The target is an NlpC/P60 domain-containing protein.

Target sequence: MDHYYVVPARMRHDGDRNPPPGALLYWRIPGQRAGHVSIYLGDGLIASNDILAKGRIDIVPADLIEKKWGARYVGWTVPYFPHAVR

Starting minibinder sequence: MIKRVFKVLKGLSDENYEKFWEAFSKFIRKKRKALKKGKLPKEIIVIFMVIKMFAEEVATGKPIEVSEKLEEEIIKVFEKFGVKF

The two are predicted to dock like this:
């Protein structure tokens, strides 16, 4: 399940590479069903889990996700807490 | 059982969500120098952890489980950004 597409369409910014700090950035990693989400920190930096060490959150350049994992950028949203639509 | 913290976060009004978003974005902008030095404030760590918990819940359908102590920490962080519990 791709968390990005659970977010309402009006809140999605498909392919836009100019997110504000605090935005969630979404990626697809080849061969993986689940996407990856990170927080944009400004200045080309993200907070990402498991990128430098498993089980840890680190600040890295956003392009490291693409270089290291071959990830494809999907877009960004504001922080979204899936409400119980049910 | 769904902890109260997640029920409140899932039920935020559009207005309270917008206030949270603005406060969080402003906080990150204020921390620009520390972030460039590789210092990650605990508020960002906690909020990121909650975002990952919701993403995992969506992906698996399994309810989020956290200890009472962790729930209290999450509440403290979100209260800094104007969320009321």
């Amino acid at each position: 399940m791709d968390h990005y597409y659970v977010v309402p369409a009006r809140m999605r910014h498909d392919g836009d590479r100019n997110p504000p700090p605090g935005a969630l950035l979404y990626w697809r990693i080849p061969g993986q069903r689940a996407g990856h989400v990170s927080i944009y920190l400004g200045d080309g930096l993200i907070a990402s889990n498991d990128i430098l060490a498993k089980g840890r959150i680190d600040i890295v350049p956003a392009d490291l996700i693409e270089k290291k994992w071959g990830a494809r950028y999907v877009g960004w949203t504001v922080p979204y807490f899936p409400h119980a639509v049910r | 059982m769904i902890k109260r913290v997640f029920k409140v976060l899932k039920g935020l009004s559009d207005e309270n969500y917008e206030k949270f978003w603005e406060a969080f974005s402003k906080f990150i902008r204020k921390k620009r120098k520390a972030l460039k030095k590789g210092k990650l404030p605990k508020e960002i760590i906690v909020i990121f952890m909650v975002i990952k918990m919701f993403a995992e819940e969506v992906a698996t359908g399994k309810p989020i489980e956290v200890s009472e102590k962790l729930e209290e920490e999450i509440i403290k962080v979100f209260e800094k950004f104007g969320v009321k519990f």

The structures and binding effects described here may be plausible, but all are computed predictions, not measurements.

Trial 1 makes three mutations in the starting design, our first template: K10T, I28E and K36H. Binder Lys10 rests against target His83, Ile28 against target Pro21 and Leu41, and Lys36 against target Asp43. The predicted effect is strongly negative, and the variant cannot be placed reliably on the target. Burying a carboxylate between proline and leucine would be costly, so Glu28 is a reasonable suspect, but the mutations are not separated.

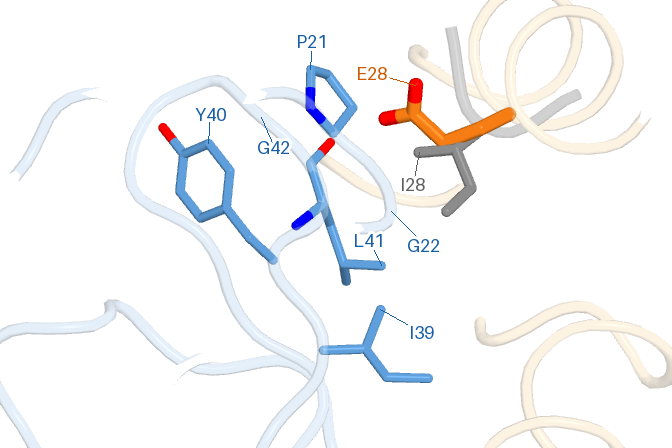
I28E, with the variant overlaid on the template's pose near target Pro21, Ile39 and Leu41; the old side chain is gray, the new one orange and the target's residues blue. These views use one predicted model apiece and draw its polar contacts as dashes; the text counts only contacts that most of the models share.

Trial 2 is L40V, in a binder loop where the leucine touches target Ile57 and Ile59. The calculation disfavors it. Valine keeps Ile59 but loses Ile57, which binder Ile45 picks up, and binder Ile44 and Ile51 each give up a nonpolar partner. The shorter side chain probably cannot span this hydrophobic patch.

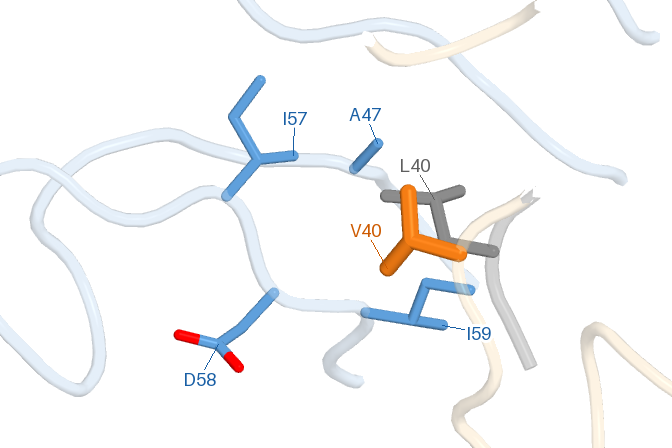
L40V beside target Ala47, Ile57 and Ile59.

Trial 3 combines F20W, R32I and F48P. In the binder's second helix, Phe20 meets target Pro79 and Phe81, and Arg32 forms a salt bridge with target Asp43. In the third, Phe48 covers target Ser38, Ile39, Ser48, Asn49 and Ile57. This set is heavily disfavored by the calculation. Trp20 keeps both partners, Ile32 trades the salt bridge for contact with target Leu41, and Pro48 retains only Ile39. Proline lacks the backbone NH that a helix needs and may do much of the damage, though it is not tested alone.

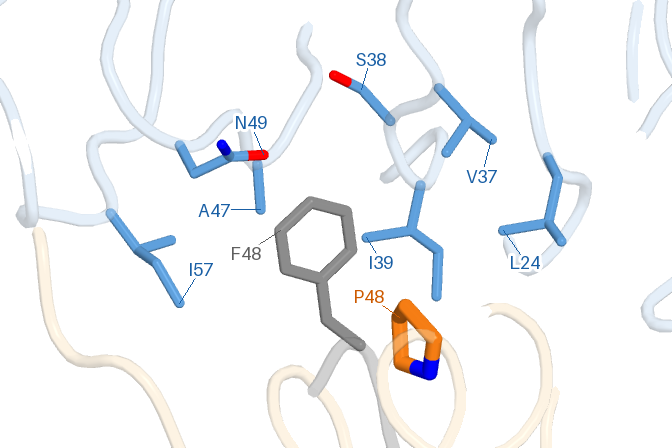
F48P facing target Ser38, Ile39, Asn49 and Ile57.

Trial 4, K39Q, changes a binder loop residue that only grazes target Ile59. The predicted effect is neutral. Glutamine makes the same glancing contact, suggesting that the charge here matters little.

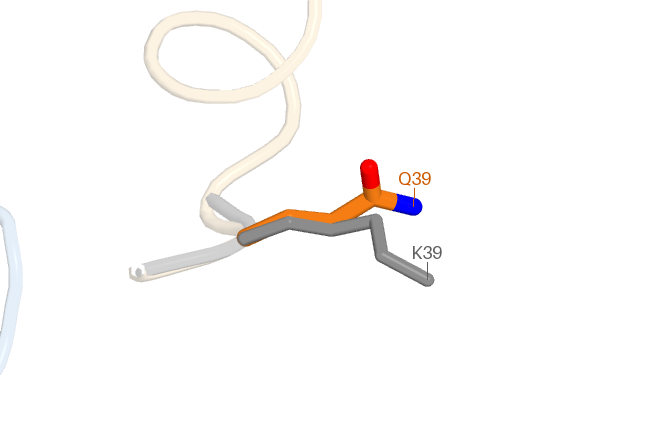
K39Q, with no target residue near enough to be drawn.

Trial 5 is Y17V, in the second helix. The tyrosine lies against target Met11, Val78 and Pro79 and hydrogen-bonds to the Pro79 backbone. The calculation has no preference. Valine merely brushes Val78 and Pro79, while binder Asp14 takes up Met11. The tyrosine's contacts look useful but are apparently dispensable. The template keeps Tyr17, since only improvements are carried forward.

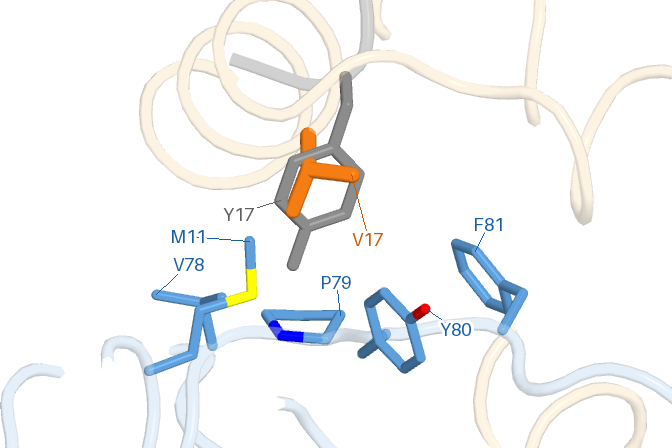
Y17V near target Met11, Val78 and Pro79.

Trial 6 brings together S25L, K52E and F78L. Binder Ser25 hydrogen-bonds to the backbone of target Pro21, Lys52 touches target Val37 and hydrogen-bonds to Asn49, and Phe78, in the fourth helix, contacts target Phe81. Here the predicted effect is negative. Leu25 cannot make the serine's bond, Glu52 keeps Asn49 but leaves Val37, and Leu78 has no lasting contact. Several small losses may be adding up.

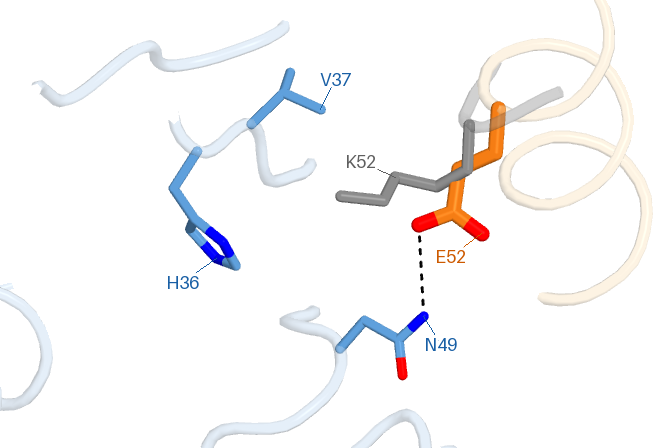
K52E beside target His36, Val37 and Asn49.

In trial 7, L9I alters a first-helix residue that touches target Phe81. The mutation is neither favored nor disfavored by the calculation. Isoleucine holds the same contact, and binder Lys10 adds one with target Pro82. Either isomer seems to supply enough nonpolar surface.

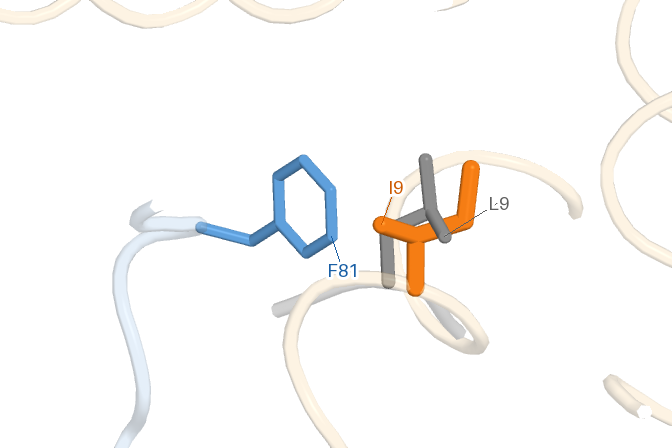
L9I next to target Phe81.

Trial 8 is I28W, at the second-helix position that sits against target Pro21 and Leu41. The predicted effect is severely negative. No dependable bound arrangement emerges, so there are no new contacts to inspect. Tryptophan is hydrophobic, but its large, rigid rings probably do not fit the space that isoleucine fills.

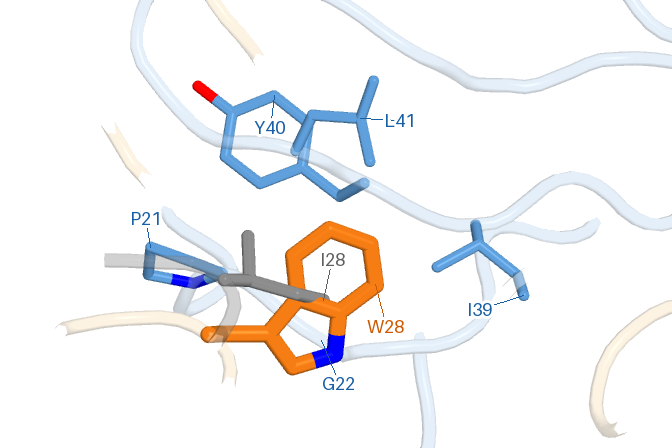
I28W among target Pro21, Gly22, Ile39 and Leu41.

Trial 9, F20H, replaces the binder ring that lies against target Pro79 and Phe81. It is disfavored by the calculation. Histidine holds neither partner steadily, and binder Phe24, Ile51 and Ala55 also lose contacts. A smaller, more polar ring is likely a poor match for this nonpolar stretch of target loop.

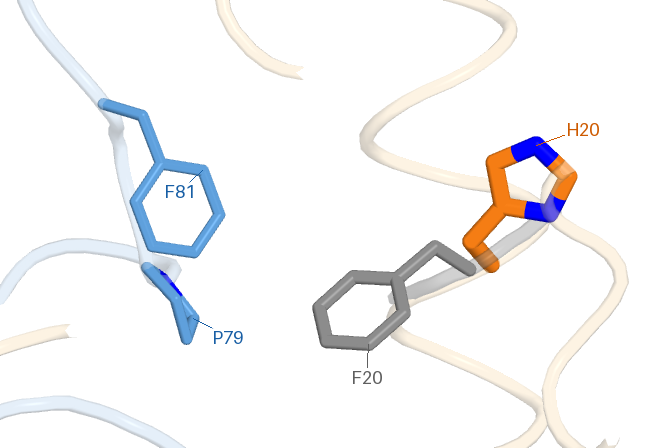
F20H beside target Pro79 and Phe81.

Trial 10 makes L35F, late in the second helix, where leucine touches target Leu41 and Ile59. The predicted effect is negligible. Phenylalanine keeps both partners, and binder Leu40 gains target Ala47. This site appears to have room for a ring without rewarding it.

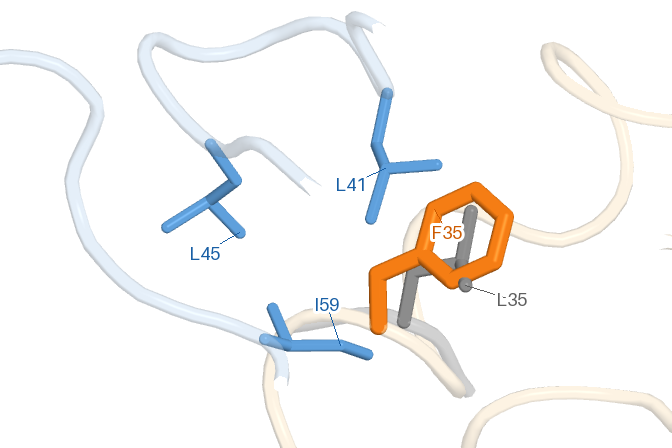
L35F near target Leu41, Leu45 and Ile59.

Trial 11 returns to binder Phe20, the partner of target Pro79 and Phe81, with F20T. The predicted effect is negative. Threonine makes no stable target contact. Neighboring binder Trp21 gains a hydrogen bond to the Pro79 backbone but loses target Pro20 and Val78. Together, the histidine and threonine results suggest that position 20 needs a large hydrophobic side chain.

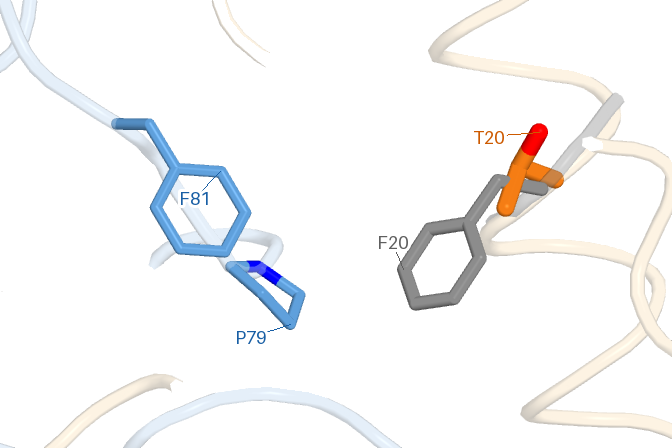
F20T beside target Pro79 and Phe81.

Trial 12 is F48L. Binder Phe48 spreads across target Ser38, Ile39, Ser48, Asn49 and Ile57, on the target's strands. The calculation favors the mutation, and this variant becomes the template. Leucine keeps Ile39, Ser48 and Ile57 and gives up the rest, so the contacts do not explain the gain. One possibility is that it covers the isoleucines without setting a nonpolar ring against polar Asn49.

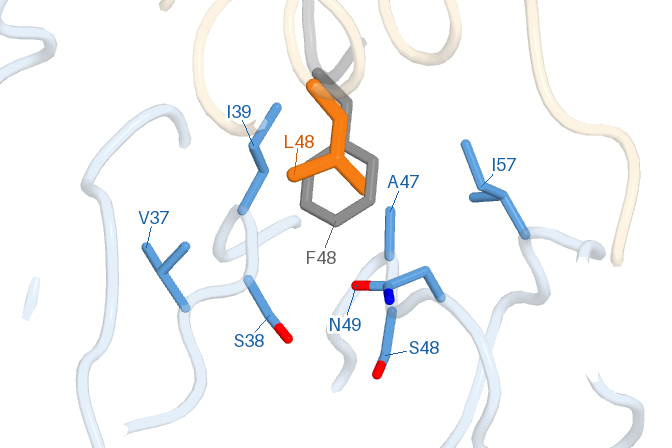
F48L facing target Ile39, Ser48, Asn49 and Ile57.

Trial 13 applies Y17R, W21H and L35I. In the new template, binder Tyr17 touches target Tyr80 and Phe81 and hydrogen-bonds to the Phe81 backbone. Binder Trp21 covers target Pro20, Gly22, Ala23, Val78 and Pro79, and Leu35 meets target Leu41 and Ile59. Overall, the predicted effect is neutral. Arg17 retains Tyr80 and the backbone bond, His21 keeps Gly22, Val78 and Pro79, and Ile35 keeps both partners. Enough of each role seems to survive, although opposing effects could be cancelling.

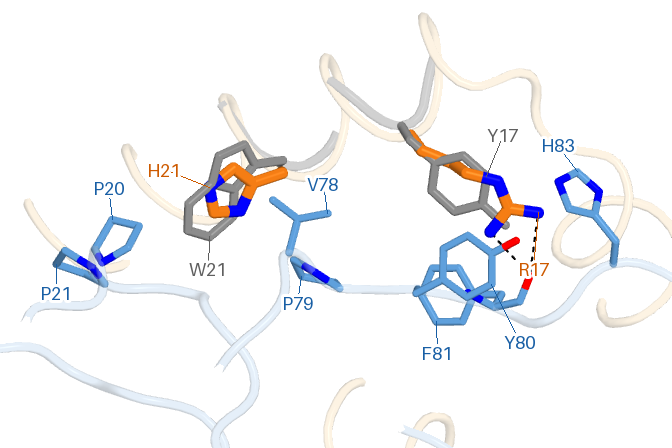
W21H and Y17R near target Pro20, Val78, Pro79, Tyr80 and Phe81.

Trial 14, I51V, shortens a third-helix residue in contact with target Leu24 and Ile39. The calculation rates the variant about level with the template. Valine touches Leu24 and Val37, while binder Ile47 takes over Ile39, which may make up for the missing carbon.

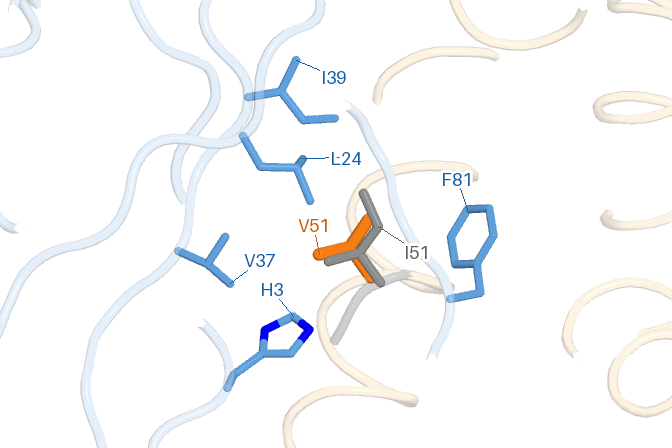
I51V among target Leu24, Val37 and Ile39.

Trial 15 combines D14F, L35R and L48M. Binder Asp14 has no persistent target contact, Leu35 touches target Leu41 and Ile59, and Leu48 touches target Ile39, Ser48 and Ile57. The predicted effect is large and negative. Yet Arg35 adds target Leu45, a salt bridge with Asp43 and a hydrogen bond to the Leu41 backbone, and Met48 adds target Ala47. Phe14 stays unengaged, and binder Lys52 loses its bond to target Asn49. These contacts hardly account for so great a drop. Placing a charge among nonpolar residues at position 35 may be costly, but no single mutation can be blamed.

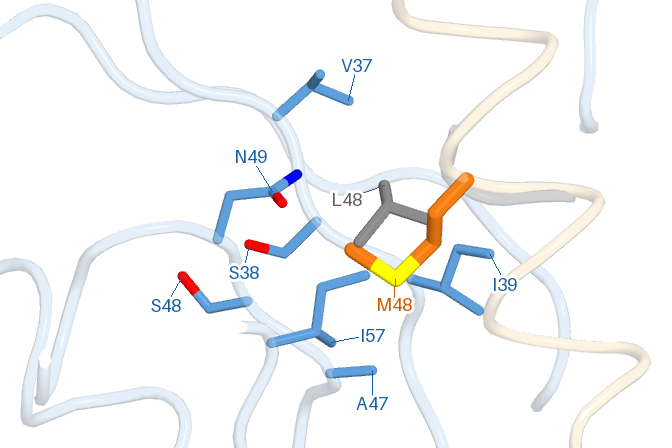
L48M facing target Ile39, Ala47, Ser48 and Ile57.

Trial 16 makes G11T, L12A and I28M. Binder Gly11 skims target His83, Leu12 touches target Phe81, and Ile28 sits against target Pro21 and Leu41. The set is neither favored nor disfavored by the calculation. Thr11 and Ala12 make little or no contact, while Met28 keeps both partners and adds Gly22. Being nonpolar and flexible, methionine can probably adapt to a space that suits neither glutamate nor tryptophan.

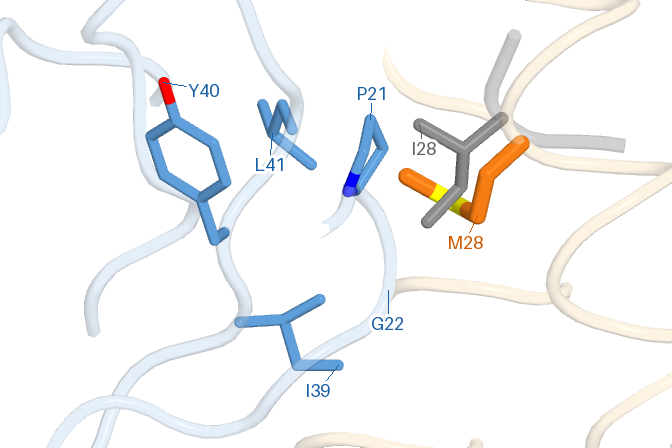
I28M among target Pro21, Gly22 and Leu41.

Trial 17 is I2V, near the binder's N-terminus, where the isoleucine has no regular contact with the target. The predicted effect is essentially nil. Valine makes none either, as expected of a conservative change away from the interface.

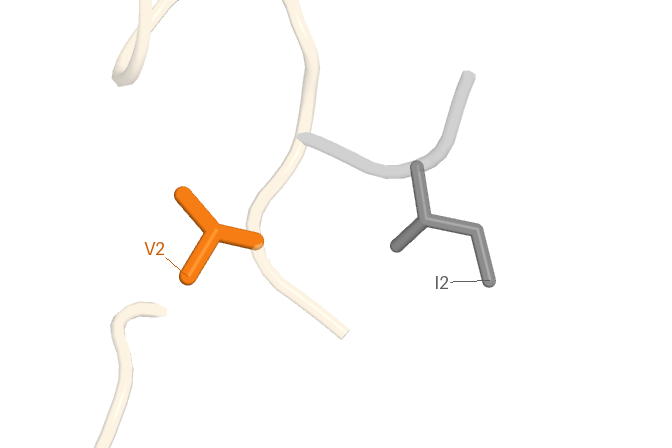
I2V, with the old binder overlaid on the new pose and no target residue close enough to draw.

Trial 18 joins Y17R, L35F and L48Y. Binder Tyr17 contacts target Tyr80 and Phe81, Leu35 contacts target Leu41 and Ile59, and Leu48 contacts target Ile39, Ser48 and Ile57. The predicted effect is positive, and all three mutations pass into the template. Tyr48 adds target Ser38 and Asn49, hydrogen-bonding to the backbones of target Val37 and Asn49 and to the Asn49 side chain. Phe35 keeps the leucine's partners, and binder Lys36 gains a salt bridge with target Asp43. Arg17 touches Tyr80 but lies near the like charge of target Arg10. The tyrosine's bonds offer a tempting explanation, but this trial cannot assign the credit.

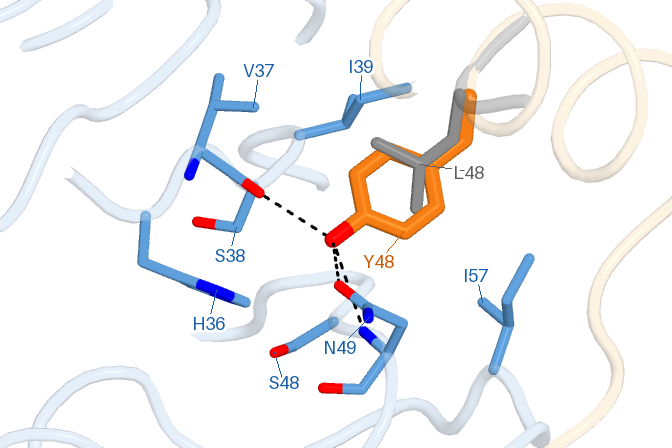
L48Y facing target Val37, Ser38, Ile39, Asn49 and Ile57.

Trial 19 makes Y48L alone, replacing the binder tyrosine that covers target Ile39 and Ile57 and hydrogen-bonds to target Val37 and Asn49. The calculation shows no clear preference, so the template keeps Tyr48. Leucine forms none of those bonds but touches target Ser38, Ile39, Ala47, Ser48 and Ile57. Nonpolar contact alone thus seems to serve about as well, and the previous gain cannot be credited to the tyrosine by itself. Nor can it be pinned on Phe35 or Arg17, each of which appeared earlier in a neutral trial.

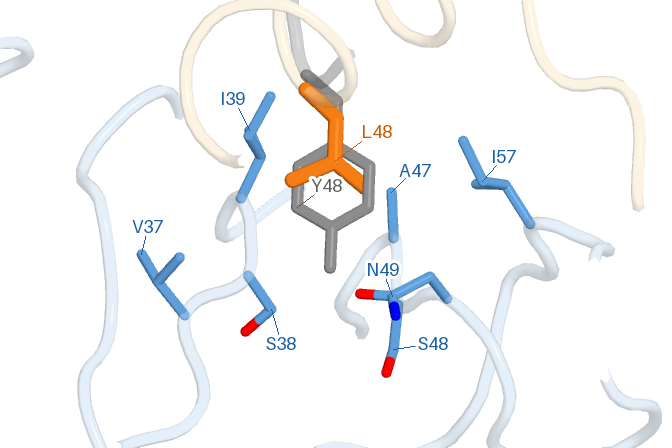
Y48L facing target Ser38, Ile39, Ala47, Ser48 and Ile57.

The best design overall is the one from trial 18. It differs from the start by Y17R, L35F and F48Y, is favored over it by the calculation, and has a confidently modelled interface.

Final sequence: MIKRVFKVLKGLSDENREKFWEAFSKFIRKKRKAFKKGKLPKEIIVIYMVIKMFAEEVATGKPIEVSEKLEEEIIKVFEKFGVKF

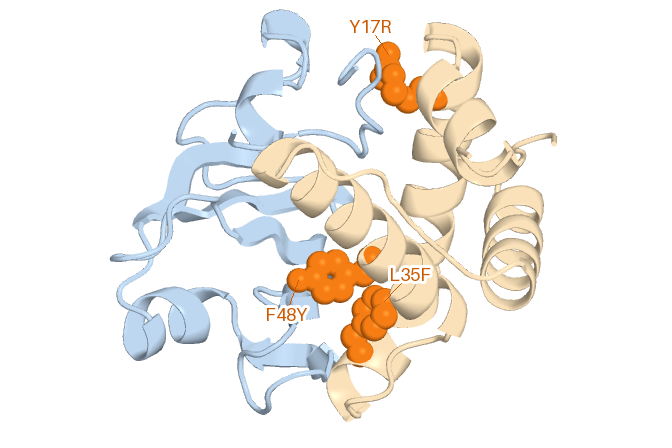
The whole final complex, with the target pale blue, the binder pale orange and the side chains that differ from the start as orange spheres.

For this target, the predictions favor a well-fitted, largely hydrophobic binding face. Binder position 20 does best with a large nonpolar ring against target Pro79 and Phe81. Position 28 suits isoleucine, or apparently methionine, against target Pro21 and Leu41, and position 40 needs the reach of leucine to cover target Ile57 and Ile59. At position 48, over target Ile39 and Ile57, leucine is favored over phenylalanine, and tyrosine does about as well as leucine. Position 35 accepts leucine, isoleucine or phenylalanine against target Leu41 and Ile59. Binder Arg32 and Lys36 pair with target Asp43, and Lys52 with target Asn49, though none is tested alone. Positions 2, 9, 17, 39 and 51 tolerate the changes tried.

The predictions argue against small or polar side chains at binder position 20, tryptophan at 28 and valine at 40. Glutamate at 28, arginine at 35 and proline at 48 are chemically suspect, but appear only within strongly disfavored combinations. Throughout, a nonpolar side chain of suitable size is a better guide to predicted binding than added contacts or hydrogen bonds.